User: A lysine sits at the end of a glycine-rich loop in adenosylcobinamide kinase from Actinomycetes, within the site my 64-residue minibinder is meant to cover. What suits this surface?

Target: MVARAVLVTGGVRSGKSRHAEELLADAGHVTYVAPGPTPDVEQDPDWTARIEAHRARRPAHWATVEGHDLAAALAQAPSAVLVDCLGTWLTSTIDVAQAWEAPSDDVQALVEQALEGVVEAVRSHPGPVVLVTNEVGLGVVPVHRSGRLFRDLLGTVNQRVGQVCDEVHLVVAGRVLVL

Starting binder: FDASDFEVRLFAGPPPTRMNLADVDPKYRDALVEAASDPNFDNPDVVEFEDSDGEPAIAIVRRL

Co-folded model of the target and the binder:
Amino acid sequence: MVARAVLVTGGVRSGKSRHAEELLADAGHVTYVAPGPTPDVEQDPDWTARIEAHRARRPAHWATVEGHDLAAALAQAPSAVLVDCLGTWLTSTIDVAQAWEAPSDDVQALVEQALEGVVEAVRSHPGPVVLVTNEVGLGVVPVHRSGRLFRDLLGTVNQRVGQVCDEVHLVVAGRVLVL
Amino acid sequence: FDASDFEVRLFAGPPPTRMNLADVDPKYRDALVEAASDPNFDNPDVVEFEDSDGEPAIAIVRRL
């Protein structure tokens, strides 16, 4: 059985990122997608320099792509893709829409619409896709609305992405449960 | 360990705020430093924690 699309989830410090990297250790070219804002080097050179100077744990031949548009990154990647993580994609999506203070149903609708693009990009990508997310919602509910919104919406994101992956891997205490 | 190597997205206001871990309010900092300084830190990671007042909180921590 060949798993082309895998969603890797787990709690804090579960080992999920290491597991996701190991799934692609023997892939040739890998595009690493770090969802989030694209730094403007001319406007924020210190932040950009820290990112570039960080000694990457990833193999040197992996390419790094940053930006909020995950569907585009998946569509443009020439081969295997590692996305780390869906949580940062979710915050970036709401940031770009400037929607953190919008009614919760409106935020959900915009996230669901953006998710349609991501799901289709995962489904149609010709090479391996590994996406990292967090398992949230088993703990206490955060005090602030933005935290509750994030927690609830990440659950929705994980369900939708998980439905189009061939496997879901839950990493617990360094061990993997394949679903 | 250098807190200035980490970015935090803190869900403690109407929009969550993005800041360097070194600049995070002491109310939240100890828990986030503990998470970020762990040798097994998953980068990035979603950290569910209690703040210094015992109130439940959540943040995303990323090494720059």

Model: That lysine, target K16, forms salt bridges with binder D42 and D45. Elsewhere, binder F11, V46, I58 and I60 gather around target F150, and a proline-rich binder loop lies against target W100. All structures and binding effects here are computed predictions, with no laboratory measurement behind them.

User: Binder P56 rests against target V140 through V143 and shares a backbone hydrogen bond with V143. What is the expected affinity change for the P56->G variant?

Model: An increase, making it the current lead. Glycine gives up the packing but keeps the backbone bond. Binder E48 gains a hydrogen bond to the backbone of target G137, and binder E50 meets target V140. Removing the rigid ring may let the neighbouring strands settle closer.

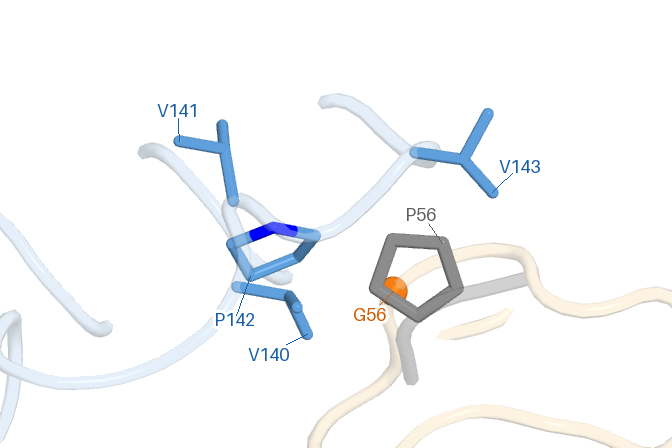
P56->G beside target V140 through V143, with the old side chain gray, the new residue orange and target residues blue. Each close-up shows one of several predicted models, with close polar atoms joined by dashes; the text follows the consensus of the predictions, so the two can differ.

User: Binder P16 touches target W100 and S146, while binder L64 touches target W47 and R50 and bonds through its backbone to H54. Describe the change in predicted affinity resulting from P16->T + L64->S.

Model: Predicted affinity falls sharply, so neither is kept. No reliable bound arrangement emerges, leaving no new contacts to interpret. Both mutations put small polar groups where nonpolar ones meet tryptophans, which may be costly, but neither can be singled out.

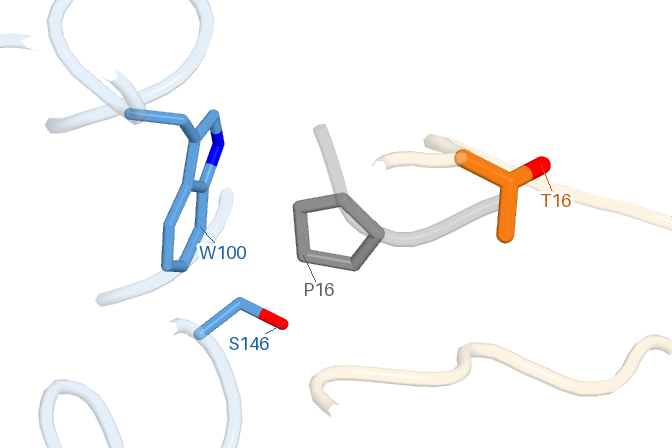
P16->T near target W100 and S146, with the variant laid onto the earlier design's pose.

User: Besides pairing with target K16, binder D45 touches target V12 and hydrogen-bonds to N134 and the R13 backbone. Predict the direction in which D45->E shifts affinity.

Model: Downward; affinity likely drops, and aspartate stays. Glutamate makes the same contacts, and binder L64 even gains packing against target H54, so the contacts don't explain the loss. Perhaps the longer chain fits only with strain.

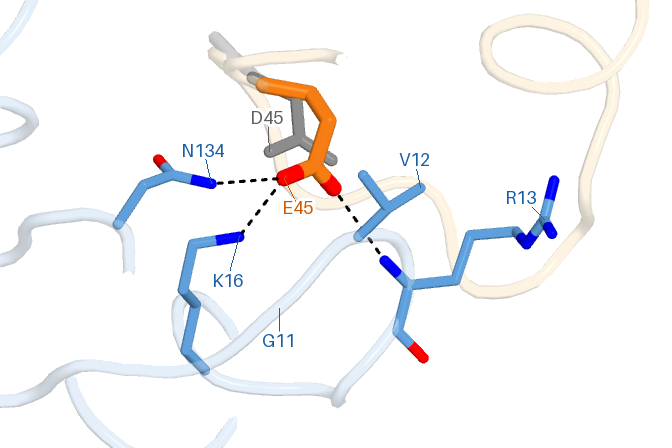
D45->E among target V12, R13, K16 and N134.

User: Binder R9 forms a salt bridge with target D95, and binder P44 lies against target D84, C85 and T88. Is R9->W + P44->T an improvement over the current lead?

Model: Yes, a predicted improvement, and both carry forward. Binder W9 trades the salt bridge for packing against target T88. Binder T44 still touches target C85, hydrogen-bonds to D84 and bonds through its backbone to K16, while binder N43 engages target S17. The added polar contacts plausibly help, though this variant cannot divide the credit.

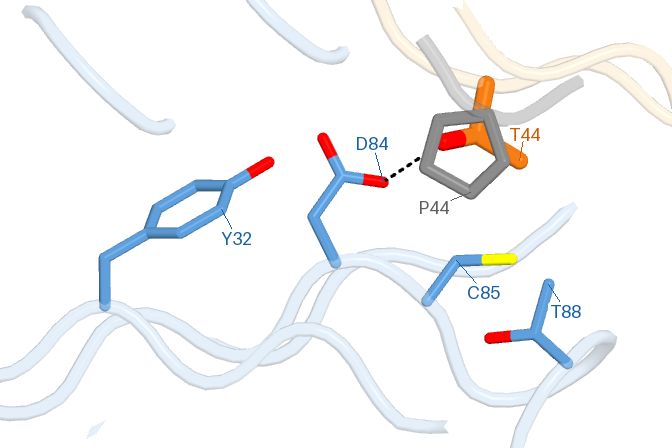
P44->T beside target Y32, D84, C85 and T88.

User: Binder R62 hydrogen-bonds to the backbone of target P35. What affinity change is expected for R62->E?

Model: None to speak of, so the current lead stands. Glutamate instead touches and hydrogen-bonds to target H54. Binder W9 shifts from target T88 to P37 and D95, binder D45 loses its bond to target N134, and binder R63 nears the like-charged target R57. Gains and losses may cancel.

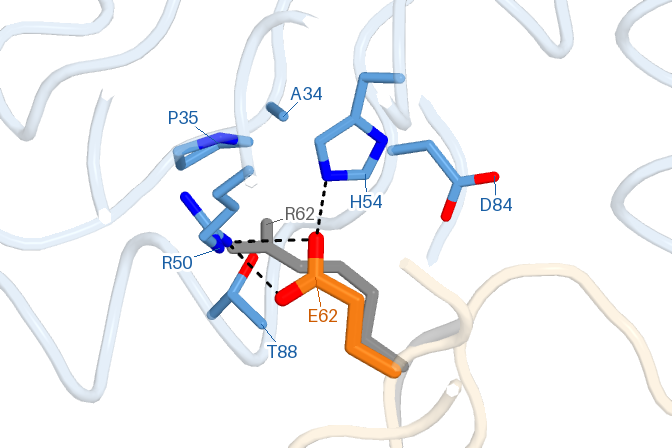
R62->E with target P35, R50 and H54.

User: Binder R63 only grazes target H54. How does predicted affinity change with R63->Y?

Model: It holds steady, and arginine is retained. Tyrosine settles against target H54, while binder D45 loses its bond to target N134. The extra aromatic contact seems to bring little net benefit.

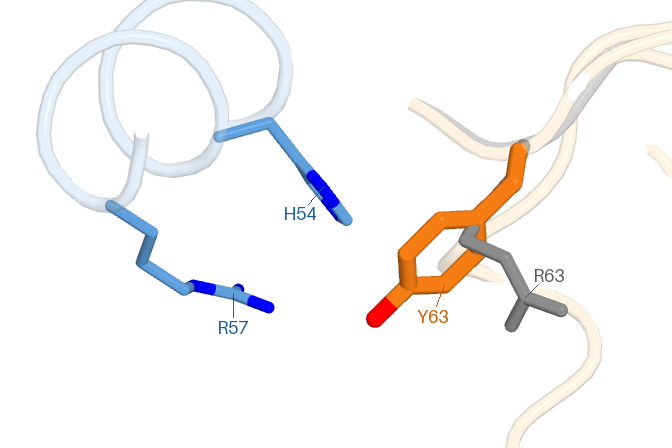
R63->Y near target H54 and R57.

User: Binder T44 bonds to target K16 and D84 and touches C85. Which way does the reversion T44->P shift affinity?

Model: Downward; affinity likely drops, so threonine stays. Proline touches target D84 and C85 but makes neither hydrogen bond, and binder N43 loses its packing against target S17 and its bond to E21. With binder W9 unchanged, this isolates a benefit from threonine, probably because its hydroxyl and freer backbone suit these charged neighbours.

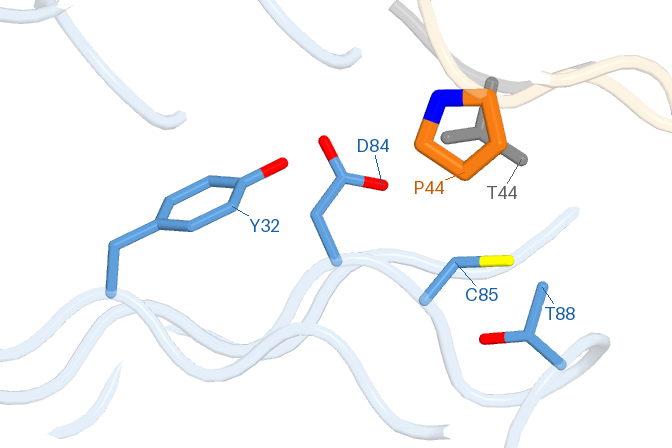
T44->P beside target Y32, D84, C85 and T88.

User: Binder R18 lies against target P37 and W47. Does R18->Q improve on the current lead?

Model: No, it is predicted to be on par and is not adopted. Glutamine keeps both contacts, though binder D45 loses its bond to target N134. Packing here apparently needs no positive charge.

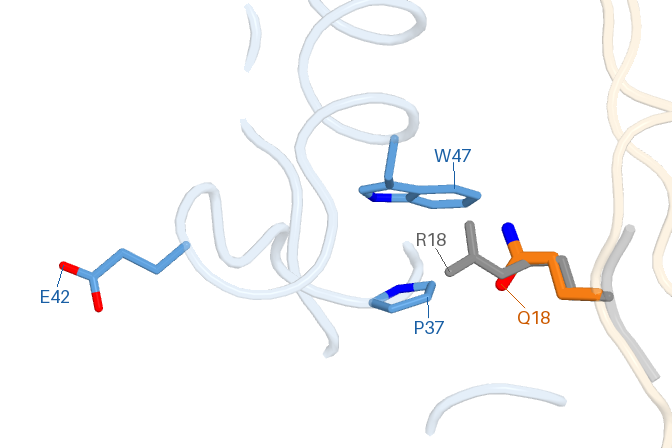
R18->Q near target P37, E42 and W47.

User: Binder A12 makes only glancing contact with target H144 and S146. What is the expected affinity change for A12->S?

Model: Essentially none, so alanine remains. Serine adds a hydrogen bond from its backbone to target H144, which may be worth little more than the bond to water it would replace.

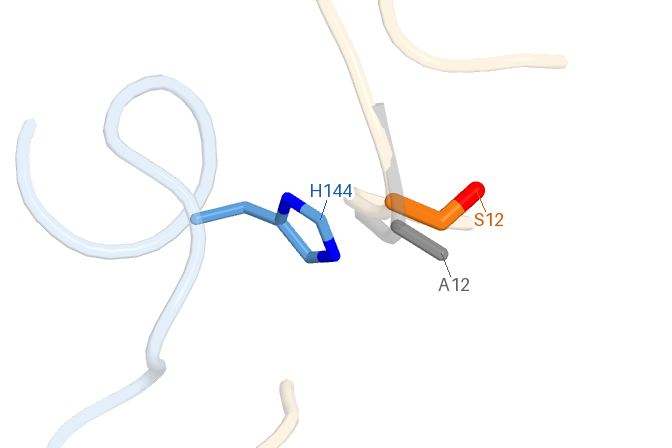
A12->S beside target H144.

User: Binder P15 leans on target W100. Describe what P15->K does to predicted affinity.

Model: Predicted affinity rises, and this becomes the current lead. Lysine still lies against target W100, with no new salt bridge. Binder V47 gains contact with target V12, while binder R18 leaves target W47. The local contacts offer no clear explanation, but releasing proline's constraint may help the binder settle.

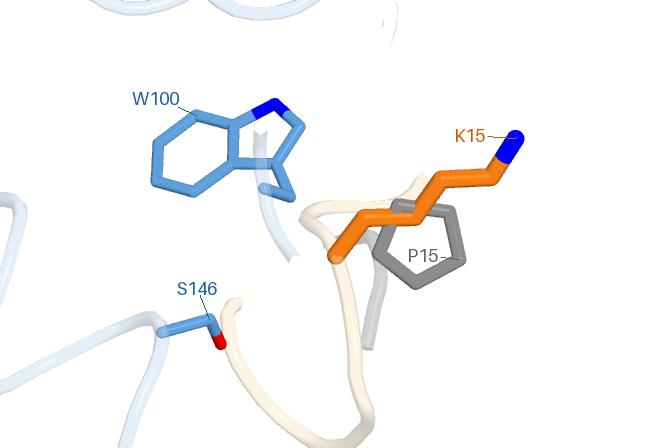
P15->K near target W100 and S146.

User: Binder D45 now touches target V12 and keeps its salt bridge with K16. Predict the direction of the affinity shift for D45->R.

Model: Downward; affinity likely drops, and the mutation is discarded. Arginine only brushes target V12, R13, K16 and N134, and binder V47 loses target V12. The salt bridge disappears, and a long cation probably fits poorly beside lysine. Together with the glutamate result, this suggests that both charge and length matter.

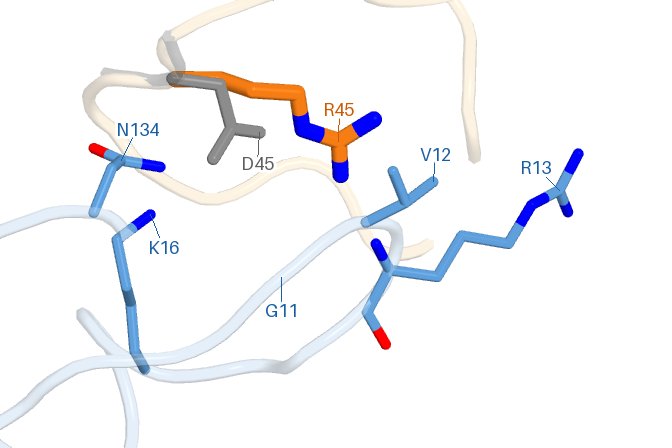
D45->R among target V12, R13, K16 and N134.

User: Binder E48 touches target V136 and G139, bonds to the G137 backbone and forms a salt bridge with R151. Is E48->Y an improvement over the current lead?

Model: No, it is a large predicted step backward, so glutamate stays. Tyrosine keeps the bond to target G137 and contacts G139, V140 and R151, but cannot form the salt bridge. Binder N20, V46 and V47 also lose packing, although binder R18 and L64 gain contacts. The lost charge pairing and added bulk are likely causes.

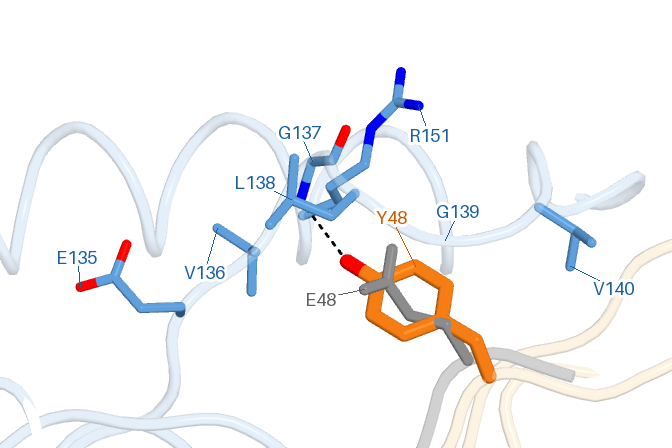
E48->Y beside target V136, G137, G139, V140 and R151.

User: Binder K15 rests on target W100. What affinity change is expected from K15->D?

Model: None of note, and lysine is kept. Aspartate still touches target W100, though it sits near the like-charged E101, and binder V47 loses target V12. Tolerance of either charge suggests that the earlier gain comes from replacing proline.

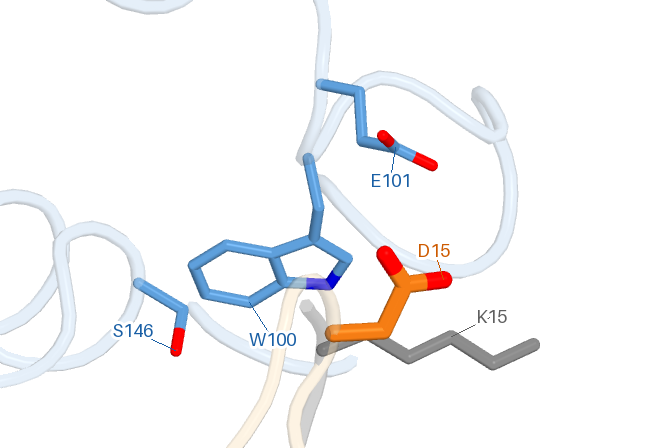
K15->D near target W100, E101 and S146.

User: Binder N43 touches target S17, bonds to it through the backbone and hydrogen-bonds to E21. Binder E50 touches target V140. Describe the predicted affinity change for N43->D + E50->R.

Model: Predicted affinity holds steady, so neither carries forward. Binder D43 keeps its hold on target S17 and gains a salt bridge with R58, but lies near the acidic E21 and D84. Binder R50 still touches target V140, and the binder's tail shifts toward target R57. Attraction and repulsion may balance, though the two mutations could also mask each other.

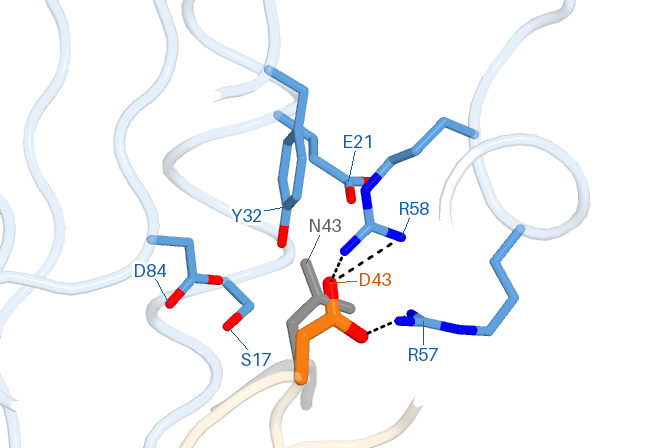
N43->D among target S17, E21, R58 and D84.

User: Binder L64 lies against target H54 and bonds to it through the backbone. In which direction does L64->H shift affinity?

Model: Steeply downward; affinity likely drops a great deal, and leucine stays. Histidine touches target A34 instead, giving up both interactions with H54, and binder N20 loses target W47. A nonpolar side chain may help seat this end of the binder. That also fits the earlier variant containing L64->S, without proving the cause there.

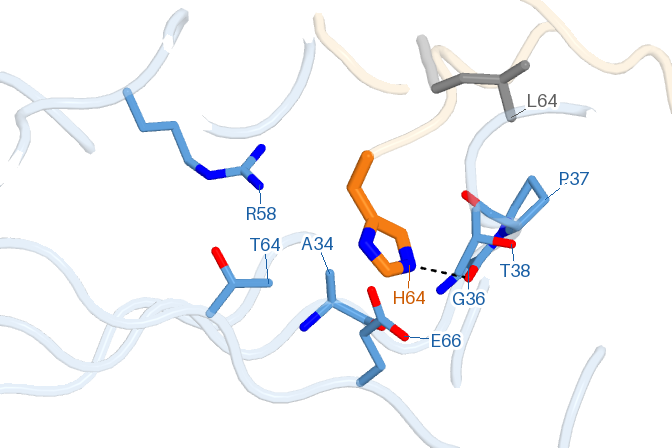
L64->H near target A34, P37 and R58, with the old binder laid onto the new pose.

User: Which design comes out best overall?

Model: The one carrying R9->W + P15->K + P44->T + P56->G, which is predicted to bind far better than the start.

Final binder: FDASDFEVWLFAGPKPTRMNLADVDPKYRDALVEAASDPNFDNTDVVEFEDSDGEGAIAIVRRL

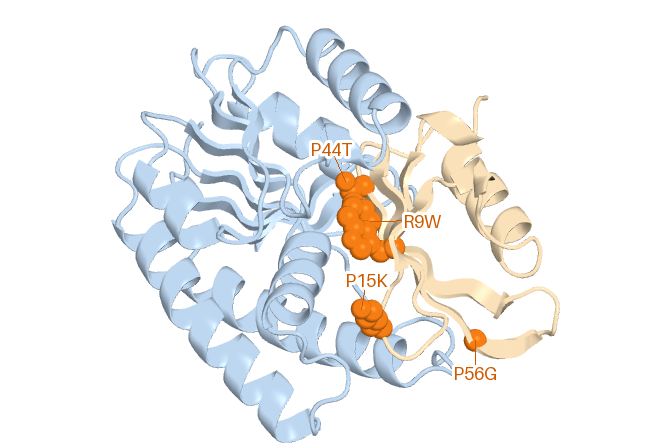
The whole final complex, with the target pale blue, the binder pale orange and side chains that differ from the start as orange spheres.

User: What does this target want from a binder?

Model: The predictions favor a strand with well-matched polar side chains: threonine at binder position 44 for target D84, a short acid at 45 for target K16, and glutamate at 48 for target R151. Nonpolar binder F11, V46, I58 and I60 cover target F150, though no variant tests them.

They also favor glycine at binder position 56, keeping the backbone bond to target V143, a residue such as lysine in place of proline at 15, and leucine at 64 against target H54. Binder W9 is retained, but its own contribution is unknown. Binder positions 12, 18, 62 and 63 tolerate the mutations tried without benefit, as do 43 and 50 changed together.

The predictions argue against proline at binder position 44, a longer or positive side chain at 45, tyrosine at 48, histidine at 64, and small polar replacements at 16 and 64 together.